# Designing a minibinder against a group II intron maturase domain

The target is a Paenibacillaceae protein containing a group II intron maturase-specific domain. Its binding site is a helical surface rich in lysine and arginine, interspersed with aromatic and aliphatic side chains.

Target sequence: MERLELTLHPTKTRIVGLWTGDEGFDFLGMHHRKTKAETSQGKVYYTTQQWLTKKAEERIRGVIKERLSPPSMRSRSFAEHVKWLNPKIQGWRNYYYTSYSQKRLAKLDWYMLQRLTRWYAKKRQRRKWMGSIAEVKYIASQYELKTLL

Starting minibinder, 94 residues: MDIMKELVEALEKEDYDKIFEVFSILKDKFVEKYGVDEDLAWDVLEWSFMNIDDNPDSPLYYAIKQYNKKKDEEVLEKFLEKLAKLKEEYLKSQ

In silico complex, binder last:
């Protein structure tokens, strides 16, 4: 059995266990893992699964939180936030979308809507449920907020 | 209202609107029982959901394990206790 061992940039990339499919590795905000797959005719082959890292998820959530949490942002309109978010959402989707990232991206879309709902409730001086996520989803659709999924 | 039962059902169905509604109620109960700041209470609930797969001691795993096994009030009380402990971990991670 041949083990691939590379001395790459020690601070950026490490290839560990790729040939066995057990661990994978992180590179540029994506996790890469080699796994066994099987064709409809039963042929075994290896394929690479890719999805965003936990650090990348935390970074995306941080960007959203820092935009929507400050009290100073309550004076901004819903449309202003959509205009600010949409290019970032598009960029994140373009970089991170794979068939293996869908559940993770769906949770980030939920996080974004949850943060918008909290912001909207505070802007409207509502106590809790009055800024429900369903109301915010409707308003976001009217302003054409993009999604990660 | 069986709020913990509704939580588990929403999680299993991946019903994100329902998860938000249940979290809003749980946030209020967390604030009331433990005097936690409203935004911190939300942040801890968010964090528990985003990291549900990584923590076998998580409040959400506890709620799932207790589904249809105990009275909803009993599960809720323990769930809130676990959130209070998770809050301390969350604050250290900031």
């Amino acid at each position: 059995m041949e083990r691939l061992e590379l001395t790459l940039h020690p601070t950026k990339t490490r290839i560990v266990g790729l040939w066995t499919g057990d661990e994978g590795f992180d590179f540029l905000g994506m996790h890469h893992r080699k796994t066994k797959a099987e064709t409809s005719q039963g042929k075994v082959y290896y394929t690479t699964q890719q999805w965003l890292t936990k650090k990348a998820e935390e970074r995306i959530r941080g960007v959203i939180k820092e935009r929507l949490s400050p009290p100073s942002m309550r004076s901004r309109s819903f449309a202003e936030h959509v205009k600010w978010l949409n290019p970032k959402i598009q960029g994140w989707r373009n970089y991170y979308y794979t068939s293996y990232s869908q559940k993770r991206l769906a949770k980030l879309d939920w996080y974004m809507l949850q943060r918008l709902t909290r912001w909207y409730a505070k802007k409207r001086q509502r106590r809790k449920w009055m800024g429900s996520i369903a109301e915010v989803k409707y308003i976001a659709s009217q302003y054409e907020l993009k999604t990660l999924l | 209202m069986d709020i913990m039962k509704e939580l588990v059902e929403a999680l299993e169905k991946e019903d994100y609107d329902k998860i938000f509604e249940v979290f809003s109620i749980l946030k209020d109960k967390f604030v009331e029982k433990y005097g936690v700041d409203e935004d911190l209470a939300w942040d801890v609930l968010e964090w528990s959901f985003m990291n549900i797969d990584d923590n076998p001691d998580s409040p959400l795993y506890y709620a799932i394990k207790q589904y249809n096994k105990k009275k909803d009030e009993e599960v809720l009380e323990k769930f809130l206790e676990k959130l209070a402990k998770l809050k301390e971990e969350y604050l250290k991670s900031q």

Every structure and outcome here comes from computer prediction, with no laboratory measurement. Each mutant is built from, and compared with, the best design so far, called the incumbent.

The binder initially meets the target mainly through helices 2 and 3. Its Y16, F20, F23, W42, F49 and M50 supply nonpolar contacts, while E14, D17, D39, D43, E46 and D54 form salt bridges.

## Mutant 1

With E38G and W42F, predicted affinity increases. On helix 3, W42 lay against target Q114 and R118, whereas the smaller phenylalanine meets R118 and W129. Position 38 only grazes the target either way. Binder F20 also reaches target W129, and E21 engages target M130 and G131, although D43 loses its salt bridge to target K65. Better aromatic packing may explain the gain, but neither edit is tested alone. Both are kept.

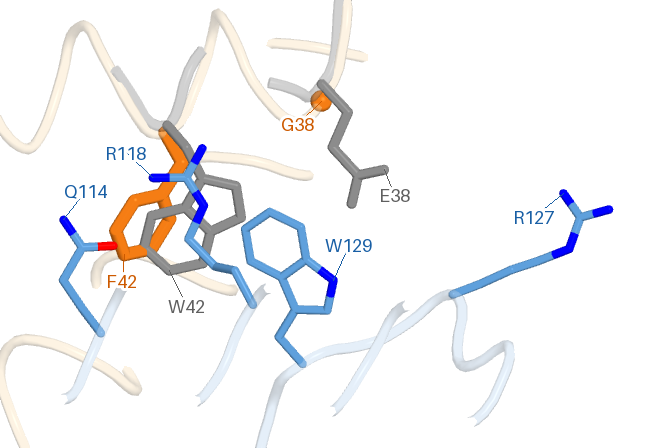
W42F and E38G near target Q114, R118, R127 and W129, with old side chains gray, new ones orange and target residues blue. Throughout, dashed lines are the polar contacts of just the one model drawn; the description keeps to bonds found in a majority of the models.

## Mutant 2

D39A, F42S and D54A are strongly disfavored by the calculation, which cannot place the binder reliably. The edits remove the carboxylates that paired with target R118, K122 and K54, along with the ring beside target W129. Any of these losses could be responsible.

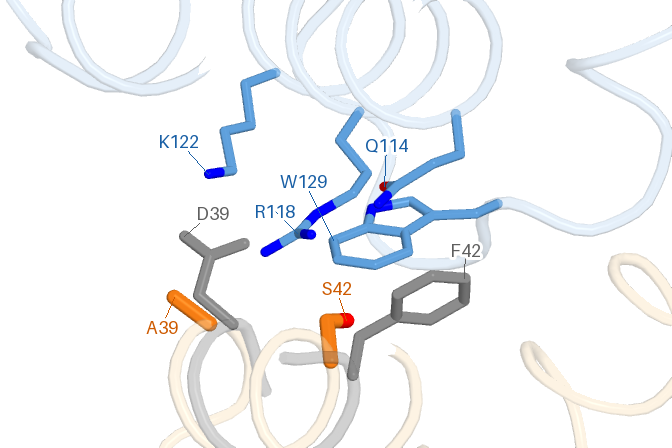
F42S and D39A laid onto the incumbent's pose, near target Q114, R118, K122 and W129.

## Mutant 3

The K27L, E46D mutant ranks far worse. On helix 2, leucine trades lysine's contact with target W129 for M130. The shorter D46 gains a salt bridge to target R61, but the binder repositions, losing E14's bridge to target K103 and Y16's hydrogen bond to target W110. A new salt bridge does not guarantee a better interface.

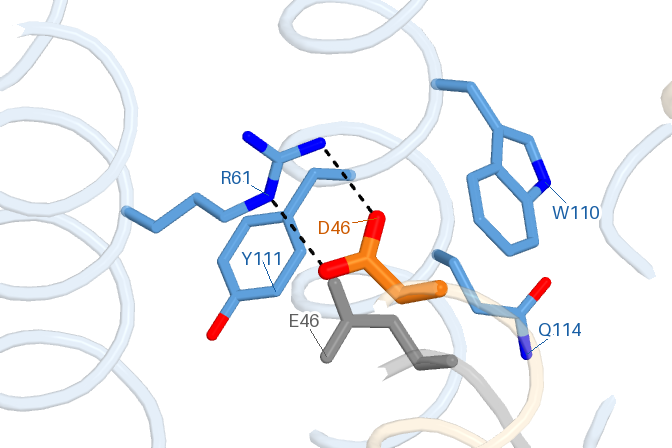
E46D with target R61, W110, Y111 and Q114.

## Mutant 4

For D17R and F20L, the predicted effect is strongly negative. Both sit on helix 2. Arginine cannot replace D17's salt bridge to target K137 and lies against W110 instead. F20 spanned target Q114, T117, W129 and I133, while leucine meets only W110 and M130. Charge reversal and the missing ring are both plausible causes.

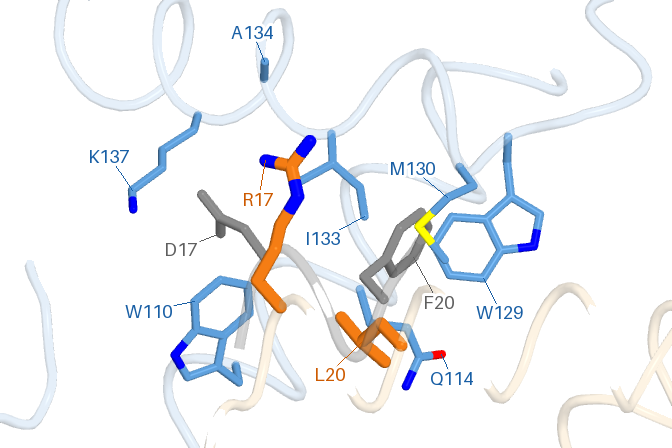
F20L and D17R amid target W110, Q114, W129, M130, I133 and K137.

## Mutant 5

A binder carrying E14F, F23N and D39E is predicted to bind more weakly. Loop residue 14 loses its salt bridge to target K103, and the polar N23 leaves target W110. E39 retains the bridges to target R118 and K122, so the other two edits are likelier causes.

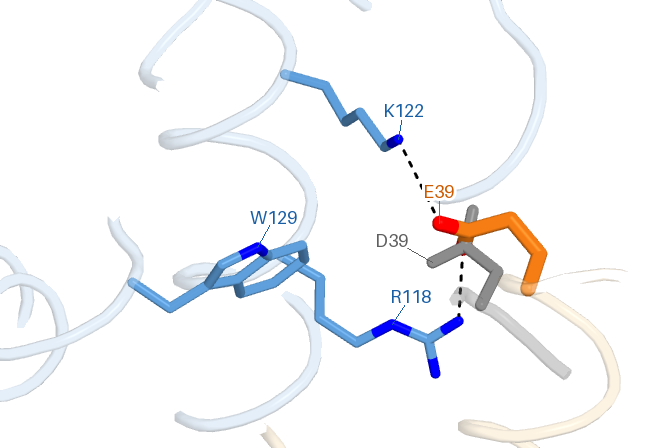
D39E beside target R118, K122 and W129.

## Mutant 6

I25F, Q66M and K87I leave predicted affinity essentially unchanged. Positions 66 and 87, on helices 4 and 5, make no lasting target contact, and F25 merely brushes target M130, where isoleucine had rested. These positions appear peripheral, and the incumbent stays.

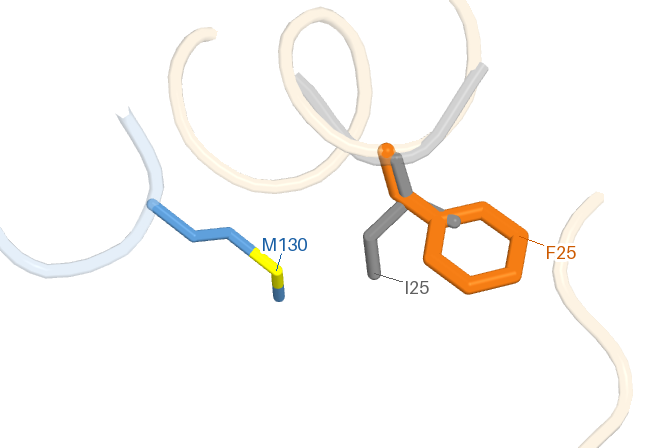
I25F next to target M130.

## Mutant 7

With I25F and K27L, predicted affinity decreases sharply. L27 touches target W129 and M130, but F25 leaves the interface, binder F20 loses W129, and E21 loses M130. Since I25F was tolerated in mutant 6, suspicion falls on K27L, also present in mutant 3. The lysine may help preserve the arrangement around target W129.

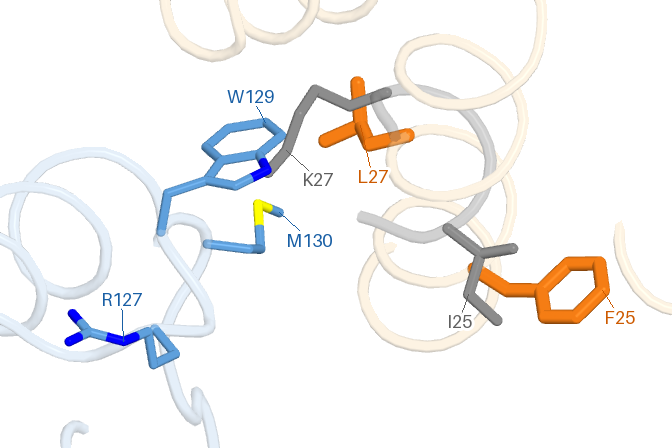
K27L and I25F near target R127, W129 and M130.

## Mutant 8

The I19R, E46Q pair ranks much worse, and no dependable complex emerges. I19 was at the edge of target W110, and E46 lay against W110 and Y111. Adding a positive charge while removing a negative one probably suits this basic surface poorly.

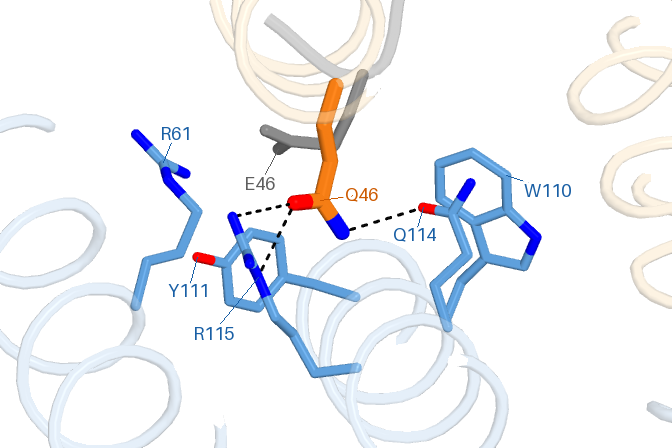
E46Q with target R61, W110, Y111, Q114 and R115.

## Mutant 9

The calculation heavily disfavors D39W with D54K, leaving the binding mode uncertain. Tryptophan cannot form D39's salt bridges to target R118 and K122, and the binder's new lysine would face the target's own K54. Helix 3 thus loses charge pairing at both ends.

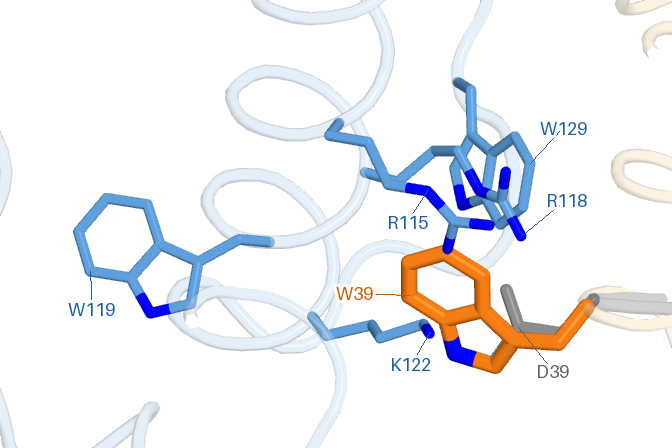
D39W laid onto the incumbent's pose, near target R115, R118, W119, K122 and W129.

## Mutant 10

E21T, F42K and E46V have a large negative predicted effect, with no trustworthy placement of the binder. E21 had contacted target M130 and G131, and E46 target W110 and Y111. Lysine at 42 would put a positive charge beside target R118, a plausible source of repulsion, though the three effects cannot be separated.

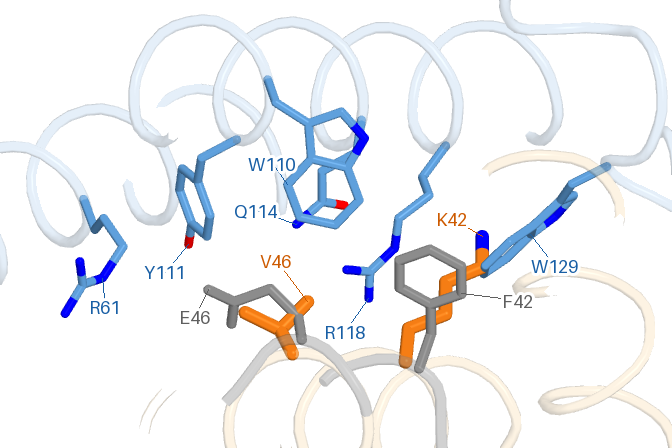
F42K and E46V laid onto the incumbent's pose, near target R61, W110, Y111, Q114, R118 and W129.

## Mutant 11

The D39S, E46Y mutant ranks far below the incumbent, and its docking is unresolved. Serine lacks the charge to pair with target R118 and K122, while tyrosine may be too bulky beside target W110 and Y111.

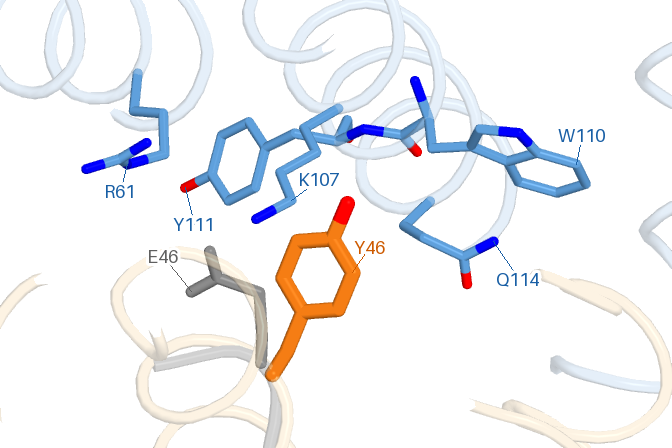
E46Y among target R61, K107, W110, Y111 and Q114.

## Mutant 12

M50F with L86A is predicted to bind more tightly. On helix 3, M50 touched target R61 and W110. Phenylalanine keeps both, adds K107, L108 and Y111, and makes a backbone hydrogen bond with target K54. Its broad ring seems to fill this patch better. Position 86 lies away from the target, making M50F the likelier contributor, though an indirect effect of L86A remains possible. Both edits enter the incumbent.

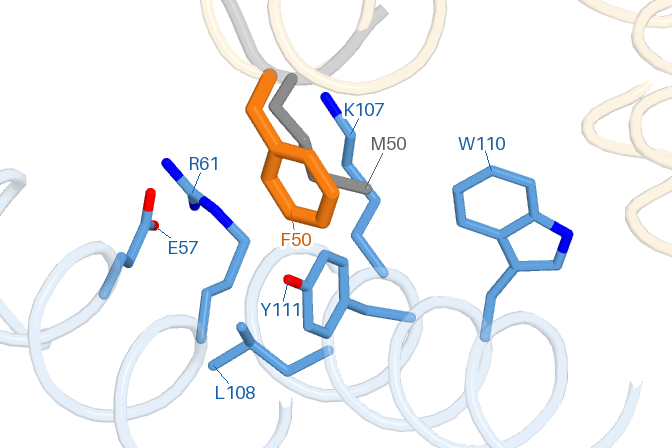
M50F among target E57, R61, K107, L108, W110 and Y111.

## Mutant 13

F20I and E21D decrease predicted affinity. Isoleucine retains target I133 and meets M130, but gives up Q114, T117 and W129. The shorter D21 no longer reaches M130. As in mutant 4, an aliphatic residue at 20 covers less of the target than the ring does.

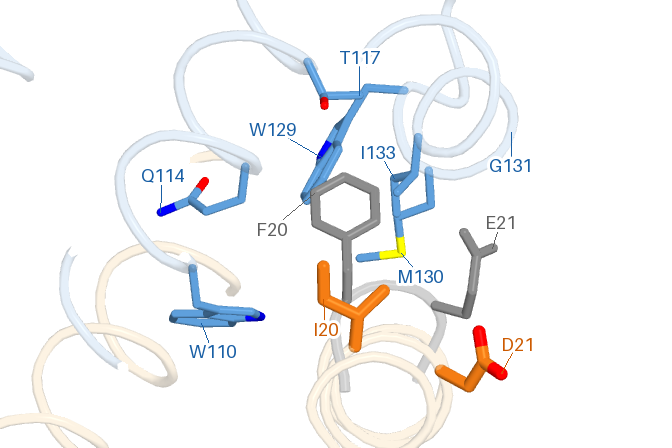
F20I and E21D near target W110, Q114, T117, W129, M130 and I133.

## Mutant 14

E14D, D28M and F49T together rank far worse. D14 preserves the salt bridge to target K103, and M28 gains target M130. However, T49 loses the contacts that F49, on helix 3, made with target K107 and W110, and the binder settles differently. Losing that ring is the most evident explanation.

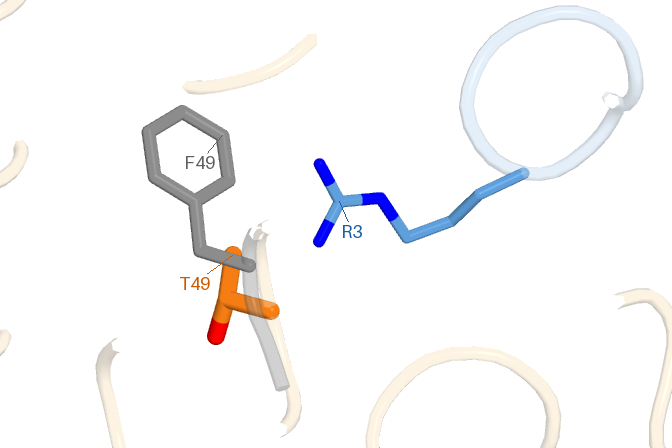
F49T, with the old binder laid onto the new pose and target R3 drawn.

## Mutant 15

Y16L with F49L is predicted to bind much more weakly. Both rings lay against target K107 and W110. The leucines keep W110 but lose K107, and the binder moves toward target W19, with F50 losing target K107 and L108. Hydrophobicity alone appears insufficient, so aromatic shape probably matters at one or both positions.

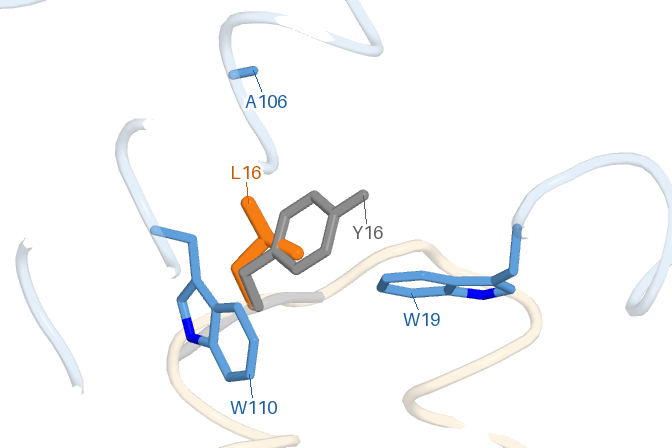
Y16L near target W19, A106 and W110, with the old binder laid onto the new pose.

## Mutant 16

Under D17M and D39W, predicted affinity decreases steeply. M17 touches target I133, and W39 lies along target R118, K122 and W129, but the salt bridges to K137, R118 and K122 vanish. Nonpolar contact apparently fails to compensate for the lost charge pairs.

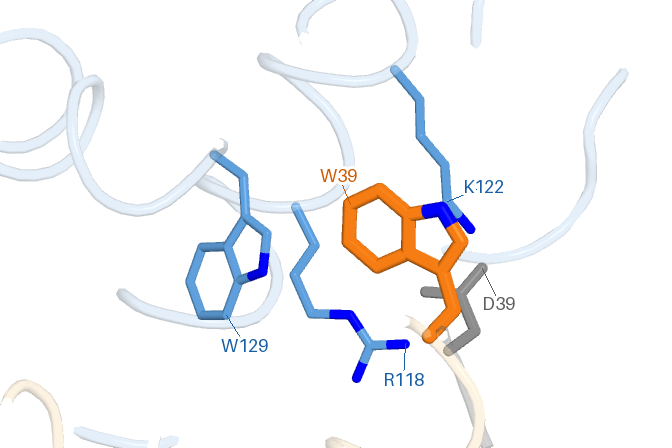
D39W beside target R118, K122 and W129.

## Mutant 17

E46T, N55D and E73D are favored by the calculation, and all are kept. Threonine retains the contact with target Y111 and the hydrogen bond to Q114, but gives up E46's salt bridges to R115 and R118. Binder F20 gains target M130. Neither D55, in a loop, nor D73, on helix 5, holds a target contact. The contacts do not readily explain the gain, and no edit is isolated.

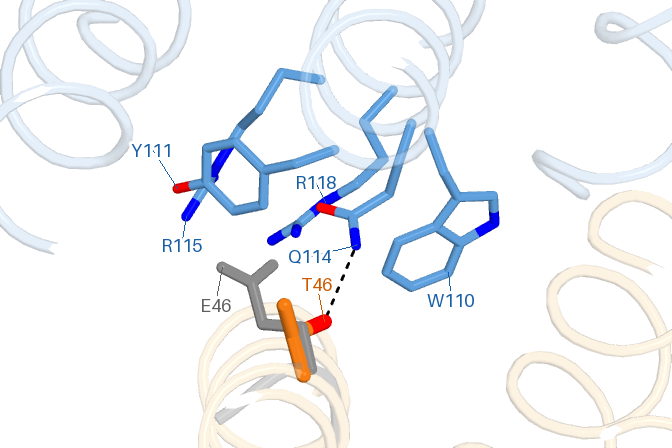
E46T with target W110, Y111, Q114, R115 and R118.

## The final design

Mutant 17 is the best overall. It ranks far better than the starting design, has a confidently predicted interface, and carries E38G, W42F, E46T, M50F, N55D, E73D and L86A.

Final sequence: MDIMKELVEALEKEDYDKIFEVFSILKDKFVEKYGVDGDLAFDVLTWSFFNIDDDPDSPLYYAIKQYNKKKDDEVLEKFLEKLAKAKEEYLKSQ

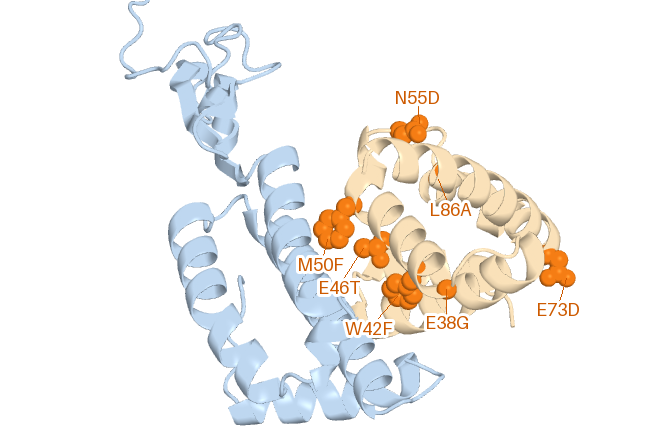
The final complex, with the target pale blue, the binder pale orange and side chains that differ from the start as orange spheres.

## What the target wants from a binder

The predictions favor an aromatic core. Binder Y16, F23, F49 and F50 gather around target W110, with F50 extending to L108 and Y111. Binder F20 and F42 flank target W129, where K27 also seems worth keeping.

Around this core, they favor acidic side chains: binder E14 for target K103, D17 for K137, D39 for R118 and K122, and D54 for K54. Binder D43, never varied, pairs with target K65, R115 and R118. Position 46 need not be charged, since the best design has threonine hydrogen-bonded to target Q114, although mutants with aspartate, glutamine, valine or tyrosine there all rank far worse.

The calculations argue against replacing core rings with aliphatic or polar residues, removing the charge at 17 or 39, and placing positive charges opposite the target's lysines and arginines. Because every mutant combines edits, these position-by-position preferences remain inferences.